Designing a nanobody against glucosamine--fructose-6-phosphate aminotransferase

A phenylalanine offers its ring from a strand of the target, a Pseudomonadota glucosamine--fructose-6-phosphate aminotransferase (possibly just one domain of it). Every effect on binding described here, like every structure, is predicted by computation rather than measured.

Target sequence: MSEKFPMILLPASVGAWGADAFSSTLKAELERLRSDVLPIAHAVGAGNRLDDSDLGIIVNEVRSDESRIYARVGVFFAEIIDCVTCGGGSGMRDEAYCELSVTIDRATGEAGFVPL

Starting nanobody: DVQLVESGGGLVQPGGSLRLSCAASGDISIFEYTGWYRQAPGKQRELVATIRSNGNIYYADSVKGRFTISRDNAKNTVYLQMNSLRPEDTAVYYCNAENVSSSGRLLNYWGQGTLVTVSS

This is the structural model for those sequences.
């Protein structure tokens, strides 16, 4: 059933599990997914726009069990605050941040994301 | 290998100011993220402020307008100016720097922390 969400795979990250490059691989793979996939919209204020054109990821914590990898990641992005009274409607850019819990199935690479 | 050493913590009254310094043993201009975290007793460590290599600066909502992060690349030092301090700012403050090396490894360095206590 694909009704809830598109299935998200992190094949590079699961393939790198156990290697020194795991955390940098996870960072790069998540940065390519951006806000279409990453649930970060809650970190912007009402009426403001999300700008993920320069999205960055830090990997804070990683652990695993027999079946899954768990990561706590920080997501840096931008919030565009529109100012319709500022003589032309040019937006103001403000930095935004939130954290996600990432769960990766070690066998399949299927990933889940939960806002923290 | 880079070492980060924090200084400037101490006891201060509410409404007071402190300036934290984080001296790096190596070139801090190579790090994509450089910043400050804090951990209060019994709480998880939280992000306070960061400078990204492109110059973008993030502040947590709880400190916005009161704290200022800055970086002096010539001195390999990151600063956190803390004004209008409140009791809820009491925590151990940690400096952090993160980058991806040329070999693709994540480089993530932490200082040992400096205690800030805001109390009358």

Numbering runs sequentially along each chain, without an antibody scheme. The phenylalanine is target Phe76, and the starting binder, our initial lead, surrounds it with Tyr33, Leu47, Thr50 and Tyr58. All substitutions are in the binder.

What happens when Y33H in CDR1 is combined with Y58R in CDR2? Predicted binding is far weaker. Tyr33 rests against target Ile58 and Phe76, and Tyr58 against target Phe76, Glu95, Ala96 and Tyr97, whereas the variant cannot be placed reliably. Losing aromatic packing is a plausible cause, though neither substitution can be singled out.

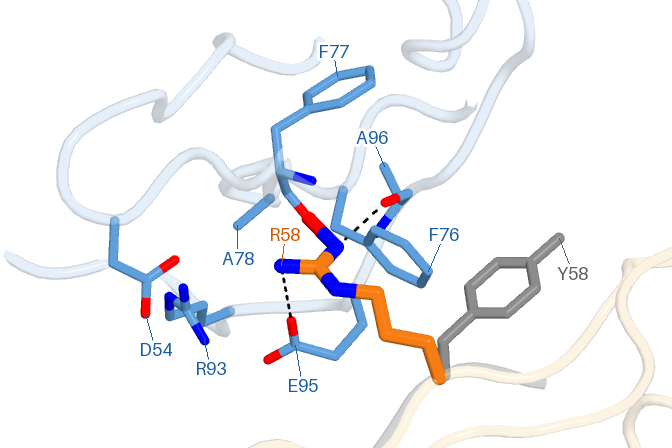
Y58R, with the old side chain gray, the new one orange, and target residues including Phe76, Glu95 and Ala96 blue. Throughout, dashed lines are the polar contacts of just the one model drawn; the text goes by what most predictions agree on, which may be fewer bonds.

How does V100P in CDR3 fare? Predicted binding is about the same, and valine stays. Val100 touches Ser24 and Lys27 on the target helix. Proline keeps only Lys27, but binder Leu106 picks up Ser24, which may compensate.

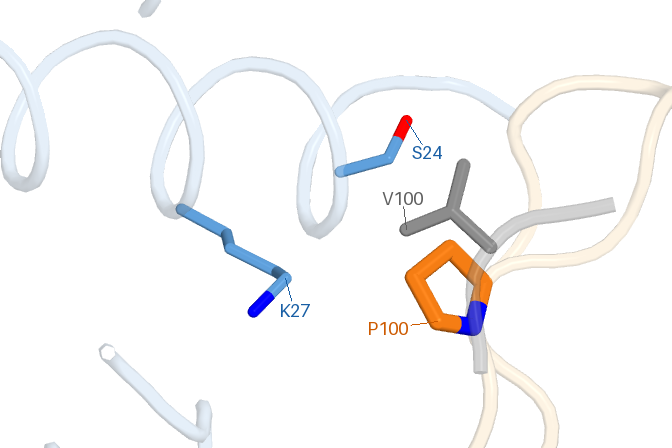
V100P beside target Ser24 and Lys27.

What does L106T do in the same loop? It is expected to reduce affinity. Leucine lies against target Ser23, while the shorter threonine only grazes Ser23 and Ser24, suggesting that reach matters. Binder Tyr58 also loses contact with target Phe76.

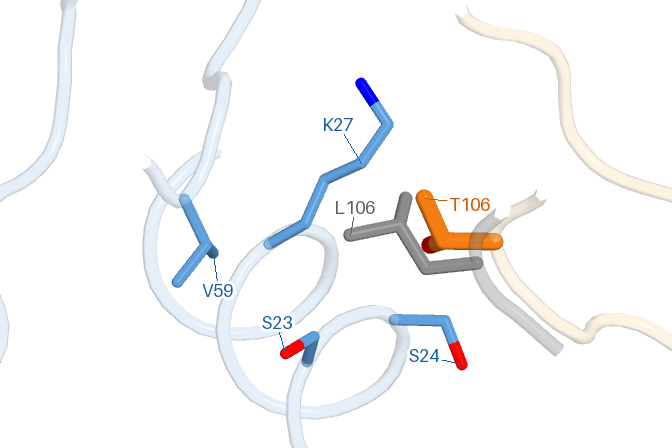
L106T near target Ser23, Ser24, Lys27 and Val59.

What follows from N54D in CDR2? This design is predicted to bind worse. Binder Asn54 hydrogen-bonds to the target's Asp54, which happens to share its number. The substitution replaces that bond with two neighboring negative charges that probably repel.

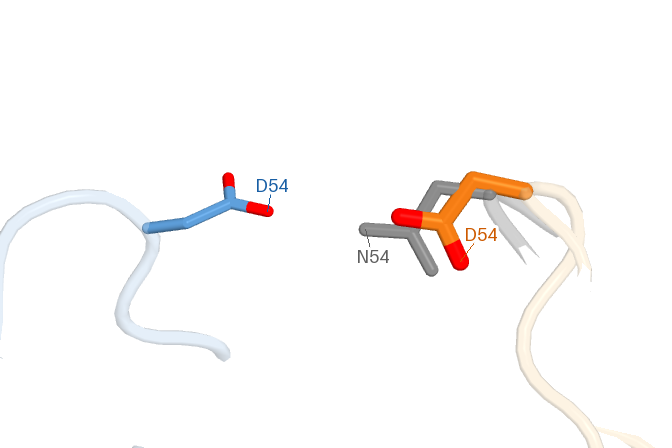
Binder N54D beside target Asp54.

And N56E, two positions along? Predicted binding is much weaker. Binder Asn56 sits against target Glu95, so an added carboxylate is likely unwelcome, although the variant yields no dependable arrangement to inspect.

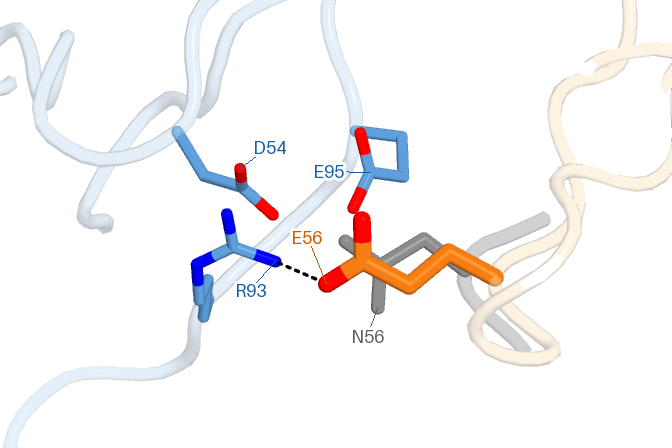
N56E with target Asp54, Arg93 and Glu95.

What is the effect of R52Y in CDR2? It is predicted to diminish binding sharply. Arg52 holds target Asp54 through both a salt bridge and a hydrogen bond to its backbone. The variant's placement is uncertain, but a neutral tyrosine presumably cannot reproduce that grip.

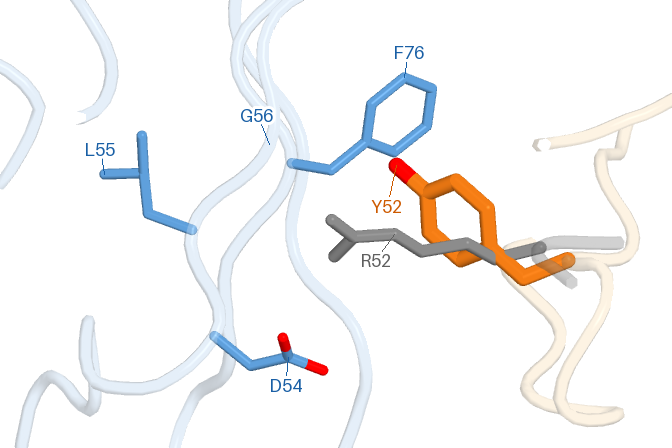
R52Y, laid onto the earlier design's pose, near target Asp54, Leu55, Gly56 and Phe76.

How does R52H compare with the current lead? It is predicted to bind far worse. Histidine, shorter and mostly uncharged, makes no lasting target contact, probably because it cannot span the gap to target Asp54. Elsewhere, binder Gln44 meets target Arg72, and binder Val100 leaves target Ser24.

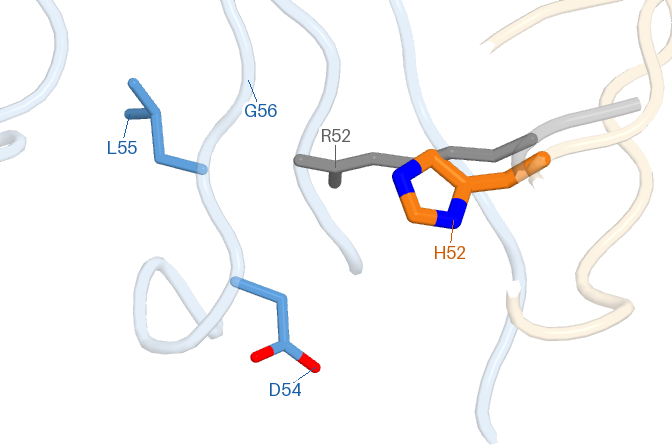
R52H with target Asp54, Leu55 and Gly56.

What comes of pairing E32D in CDR1 with N108Q in CDR3? Expected affinity hardly changes, and neither is kept. Shortening Glu32 removes a salt bridge to target Lys27 but also a close approach to the like-charged target Glu31, effects that may cancel. Either residue at position 108 merely brushes target Val59, and binder Glu98 loses contact with target Ile58.

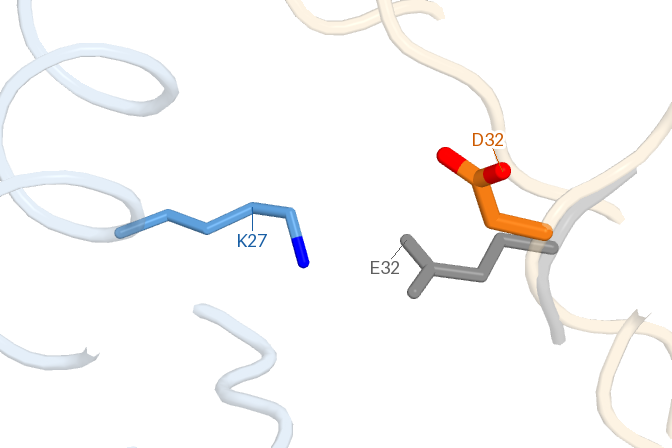
E32D beside target Lys27.

What does N56D bring to CDR2? It is expected to reduce affinity greatly. Aspartate gains a salt bridge to target Arg93 but, like asparagine, sits against target Glu95, where repulsion may outweigh the gain. Binder Glu98 again comes away from target Ile58.

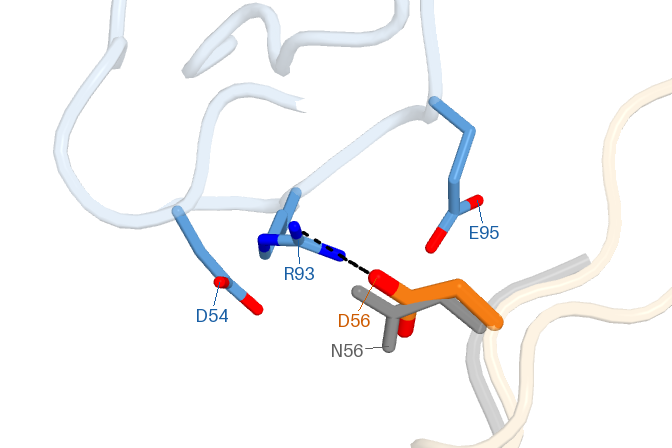
N56D among target Asp54, Arg93 and Glu95.

How does the same position respond to N56W? Predicted binding is far weaker, with no trustworthy model of the complex. Tryptophan is neutral, so charge cannot be the whole story here. Its rigid bulk may fit poorly where asparagine meets target Glu95.

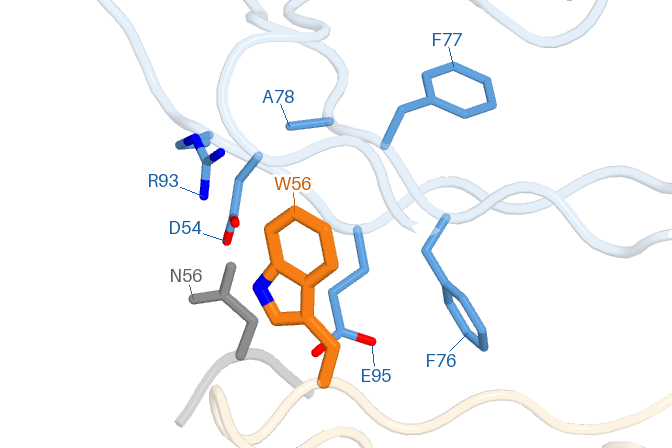
N56W near target Asp54, Phe76, Arg93 and Glu95.

What about N56R together with E98D in CDR3? The pair is predicted to boost binding, and this design becomes the current lead. Where asparagine simply touches target Glu95, the long, flexible arginine forms salt bridges to both Glu95 and Asp54, despite the target's nearby Arg93. Asp98 preserves glutamate's contact with target Ile58, while binder Tyr58 loses target Phe76. The bridges are an attractive explanation, but neither substitution is tested alone.

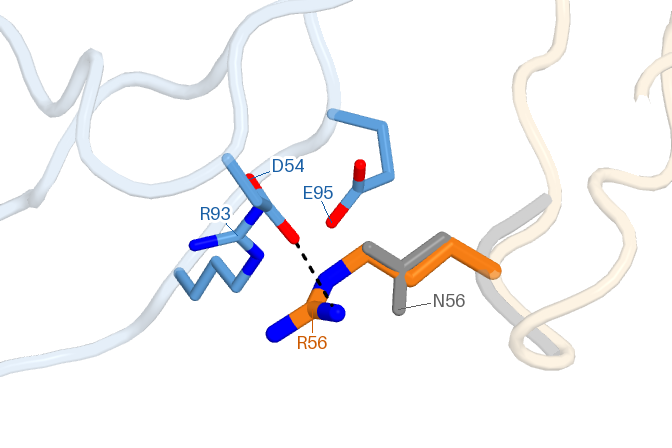
N56R among target Asp54, Arg93 and Glu95.

Where does N99R in CDR3 take the design? It is expected to enhance affinity and is carried forward. Neither side chain has a persistent target contact, so no direct interaction explains the gain. The effect may be indirect: binder Tyr58 regains target Phe76, although binder Asp98 loosens from target Ile58.

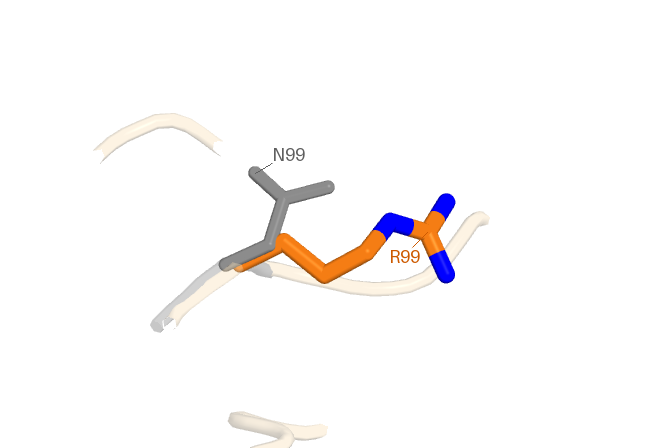
N99R, with no target residue close enough to draw.

What results from Y33F in CDR1 plus N54D in CDR2? This design is predicted to bind worse than the current lead. Phe33 retains tyrosine's contacts with target Ile58 and Phe76 and adds Gly56. Binder position 54, by now only skimming target Asp54, brings a like charge beside it, and binder Arg56 parts from target Arg93. Given its earlier result, N54D is the likelier cause, but the effect of Y33F alone is unknown.

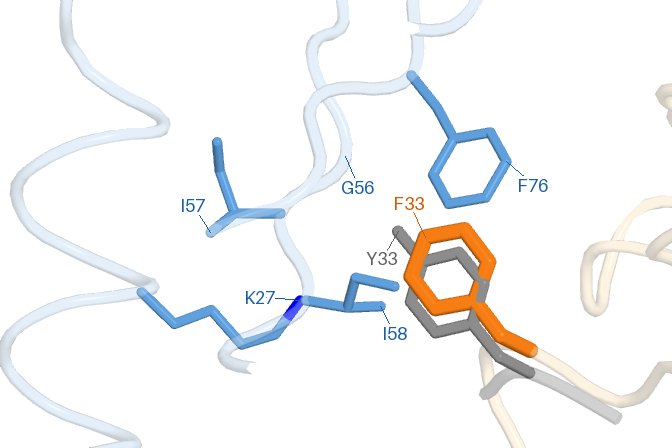
Y33F near target Gly56, Ile57, Ile58 and Phe76.

Does I57H in CDR2 make a difference? Yes, predicted binding is weaker. Both side chains make only glancing contact with target Glu95, so the contacts leave this result unexplained.

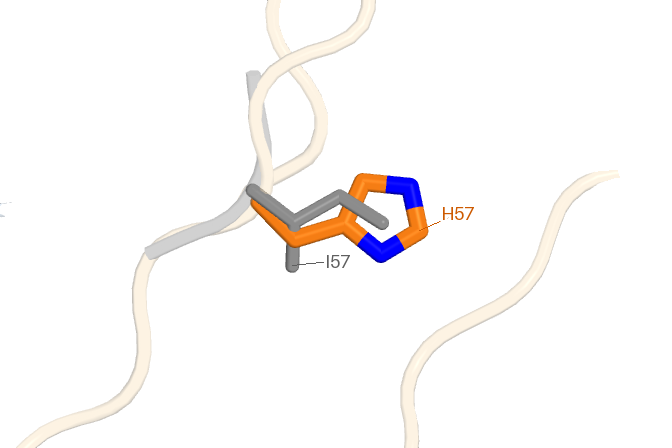
I57H, with no target residue near enough to be shown.

How does R52Q turn out? It is predicted to diminish binding severely. In the current lead, Arg52 no longer forms its salt bridge but still hydrogen-bonds to the backbone of target Asp54. Glutamine loses that bond and scarcely reaches target Phe76 and Glu95, while binder Tyr58 slips off Phe76. Arginine's value thus seems to extend beyond charge pairing.

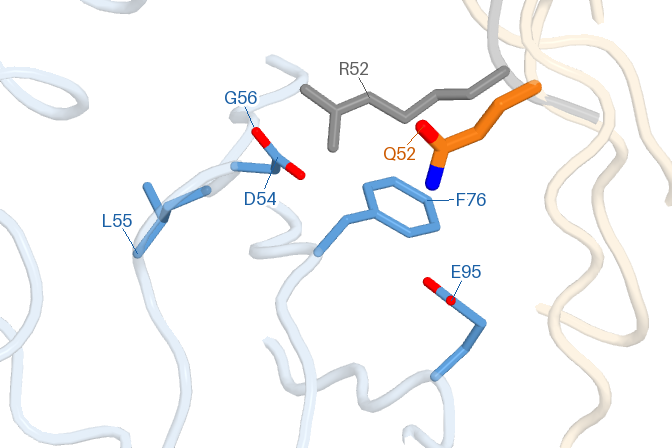
R52Q with target Asp54, Phe76 and Glu95.

What does R105S do in CDR3? It is expected to reduce affinity. Arginine lies along Asp20 in a target loop, whereas serine only brushes target Asp20 and Ser24. A long, positive side chain probably suits this acidic spot better.

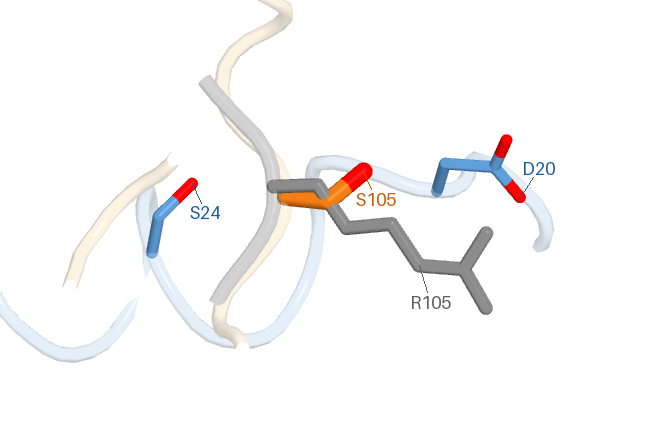
R105S near target Asp20 and Ser24.

What is the outcome of D98Q, also in CDR3? Predicted binding is stronger, making this the current lead. Asp98 hardly reaches target Ile58, but glutamine fits against Ile58 and Val59 and hydrogen-bonds to the Val59 backbone. Its length and neutral amide seem well matched to this hydrophobic strand. Binder Tyr33 also gains packing and a hydrogen bond to the backbone at target Ile57, and binder Arg52 now touches target Phe76.

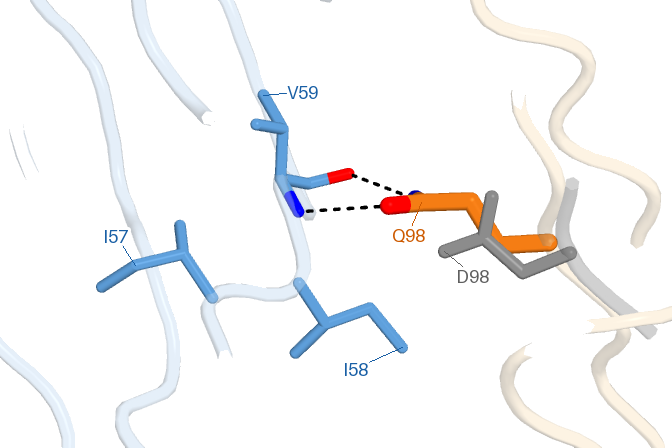
D98Q beside target Ile57, Ile58 and Val59.

What if R52V in CDR2 and Q98I in CDR3 are made together? The design is predicted to bind far worse, and its position on the target is unresolved. Neither new side chain can make the hydrogen bonds that Arg52 and Gln98 form with the target backbone at Asp54 and Val59. Earlier results make R52V suspect, but Q98I may contribute.

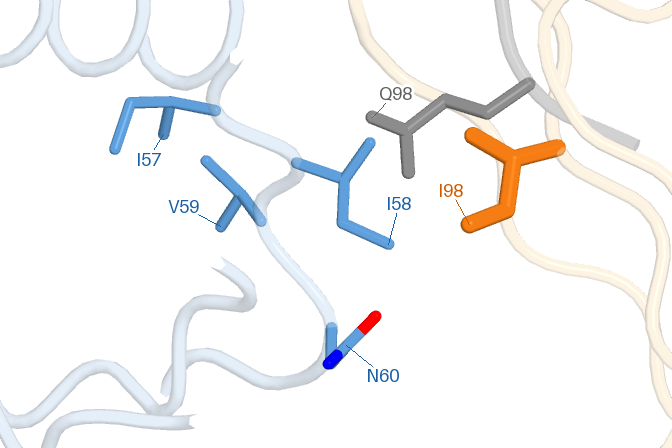
Q98I near target Ile57, Ile58, Val59 and Asn60.

The best design overall carries N56R, E98Q (by way of aspartate) and N99R. It is predicted to bind far better than the start, with a confidently modelled interface.

Final nanobody: DVQLVESGGGLVQPGGSLRLSCAASGDISIFEYTGWYRQAPGKQRELVATIRSNGRIYYADSVKGRFTISRDNAKNTVYLQMNSLRPEDTAVYYCNAQRVSSSGRLLNYWGQGTLVTVSS

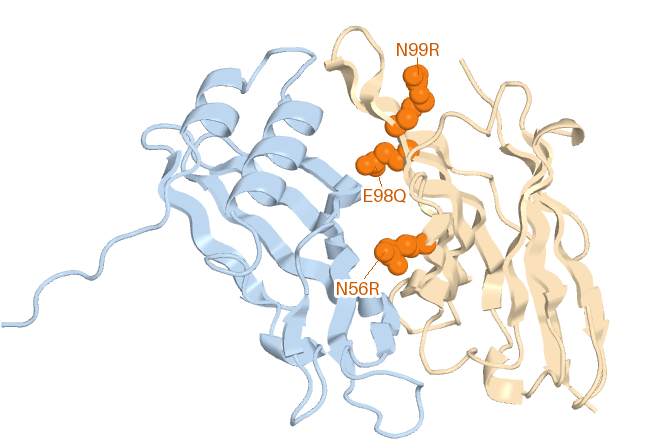
The final complex, with the target pale blue, the binder pale orange, and side chains that differ from the start as orange spheres.

The predictions favor a binder that surrounds target Phe76 with aromatic rings at positions 33 and 58, supported by Leu47 and Thr50, and that hydrogen-bonds to the target backbone through Arg52 and Gln98. They also favor long, positive side chains facing the target's acids: Arg105 at Asp20 and, probably, Arg56 between Asp54 and Glu95. Leucine is preferred to threonine at 106, against the helix, while binder Ile57 and Arg99 are favored for less evident reasons. The changes to avoid are replacing Arg52, putting an acid at binder position 54 or 56, placing tryptophan at 56, and trimming 105 or 106 to a small polar residue.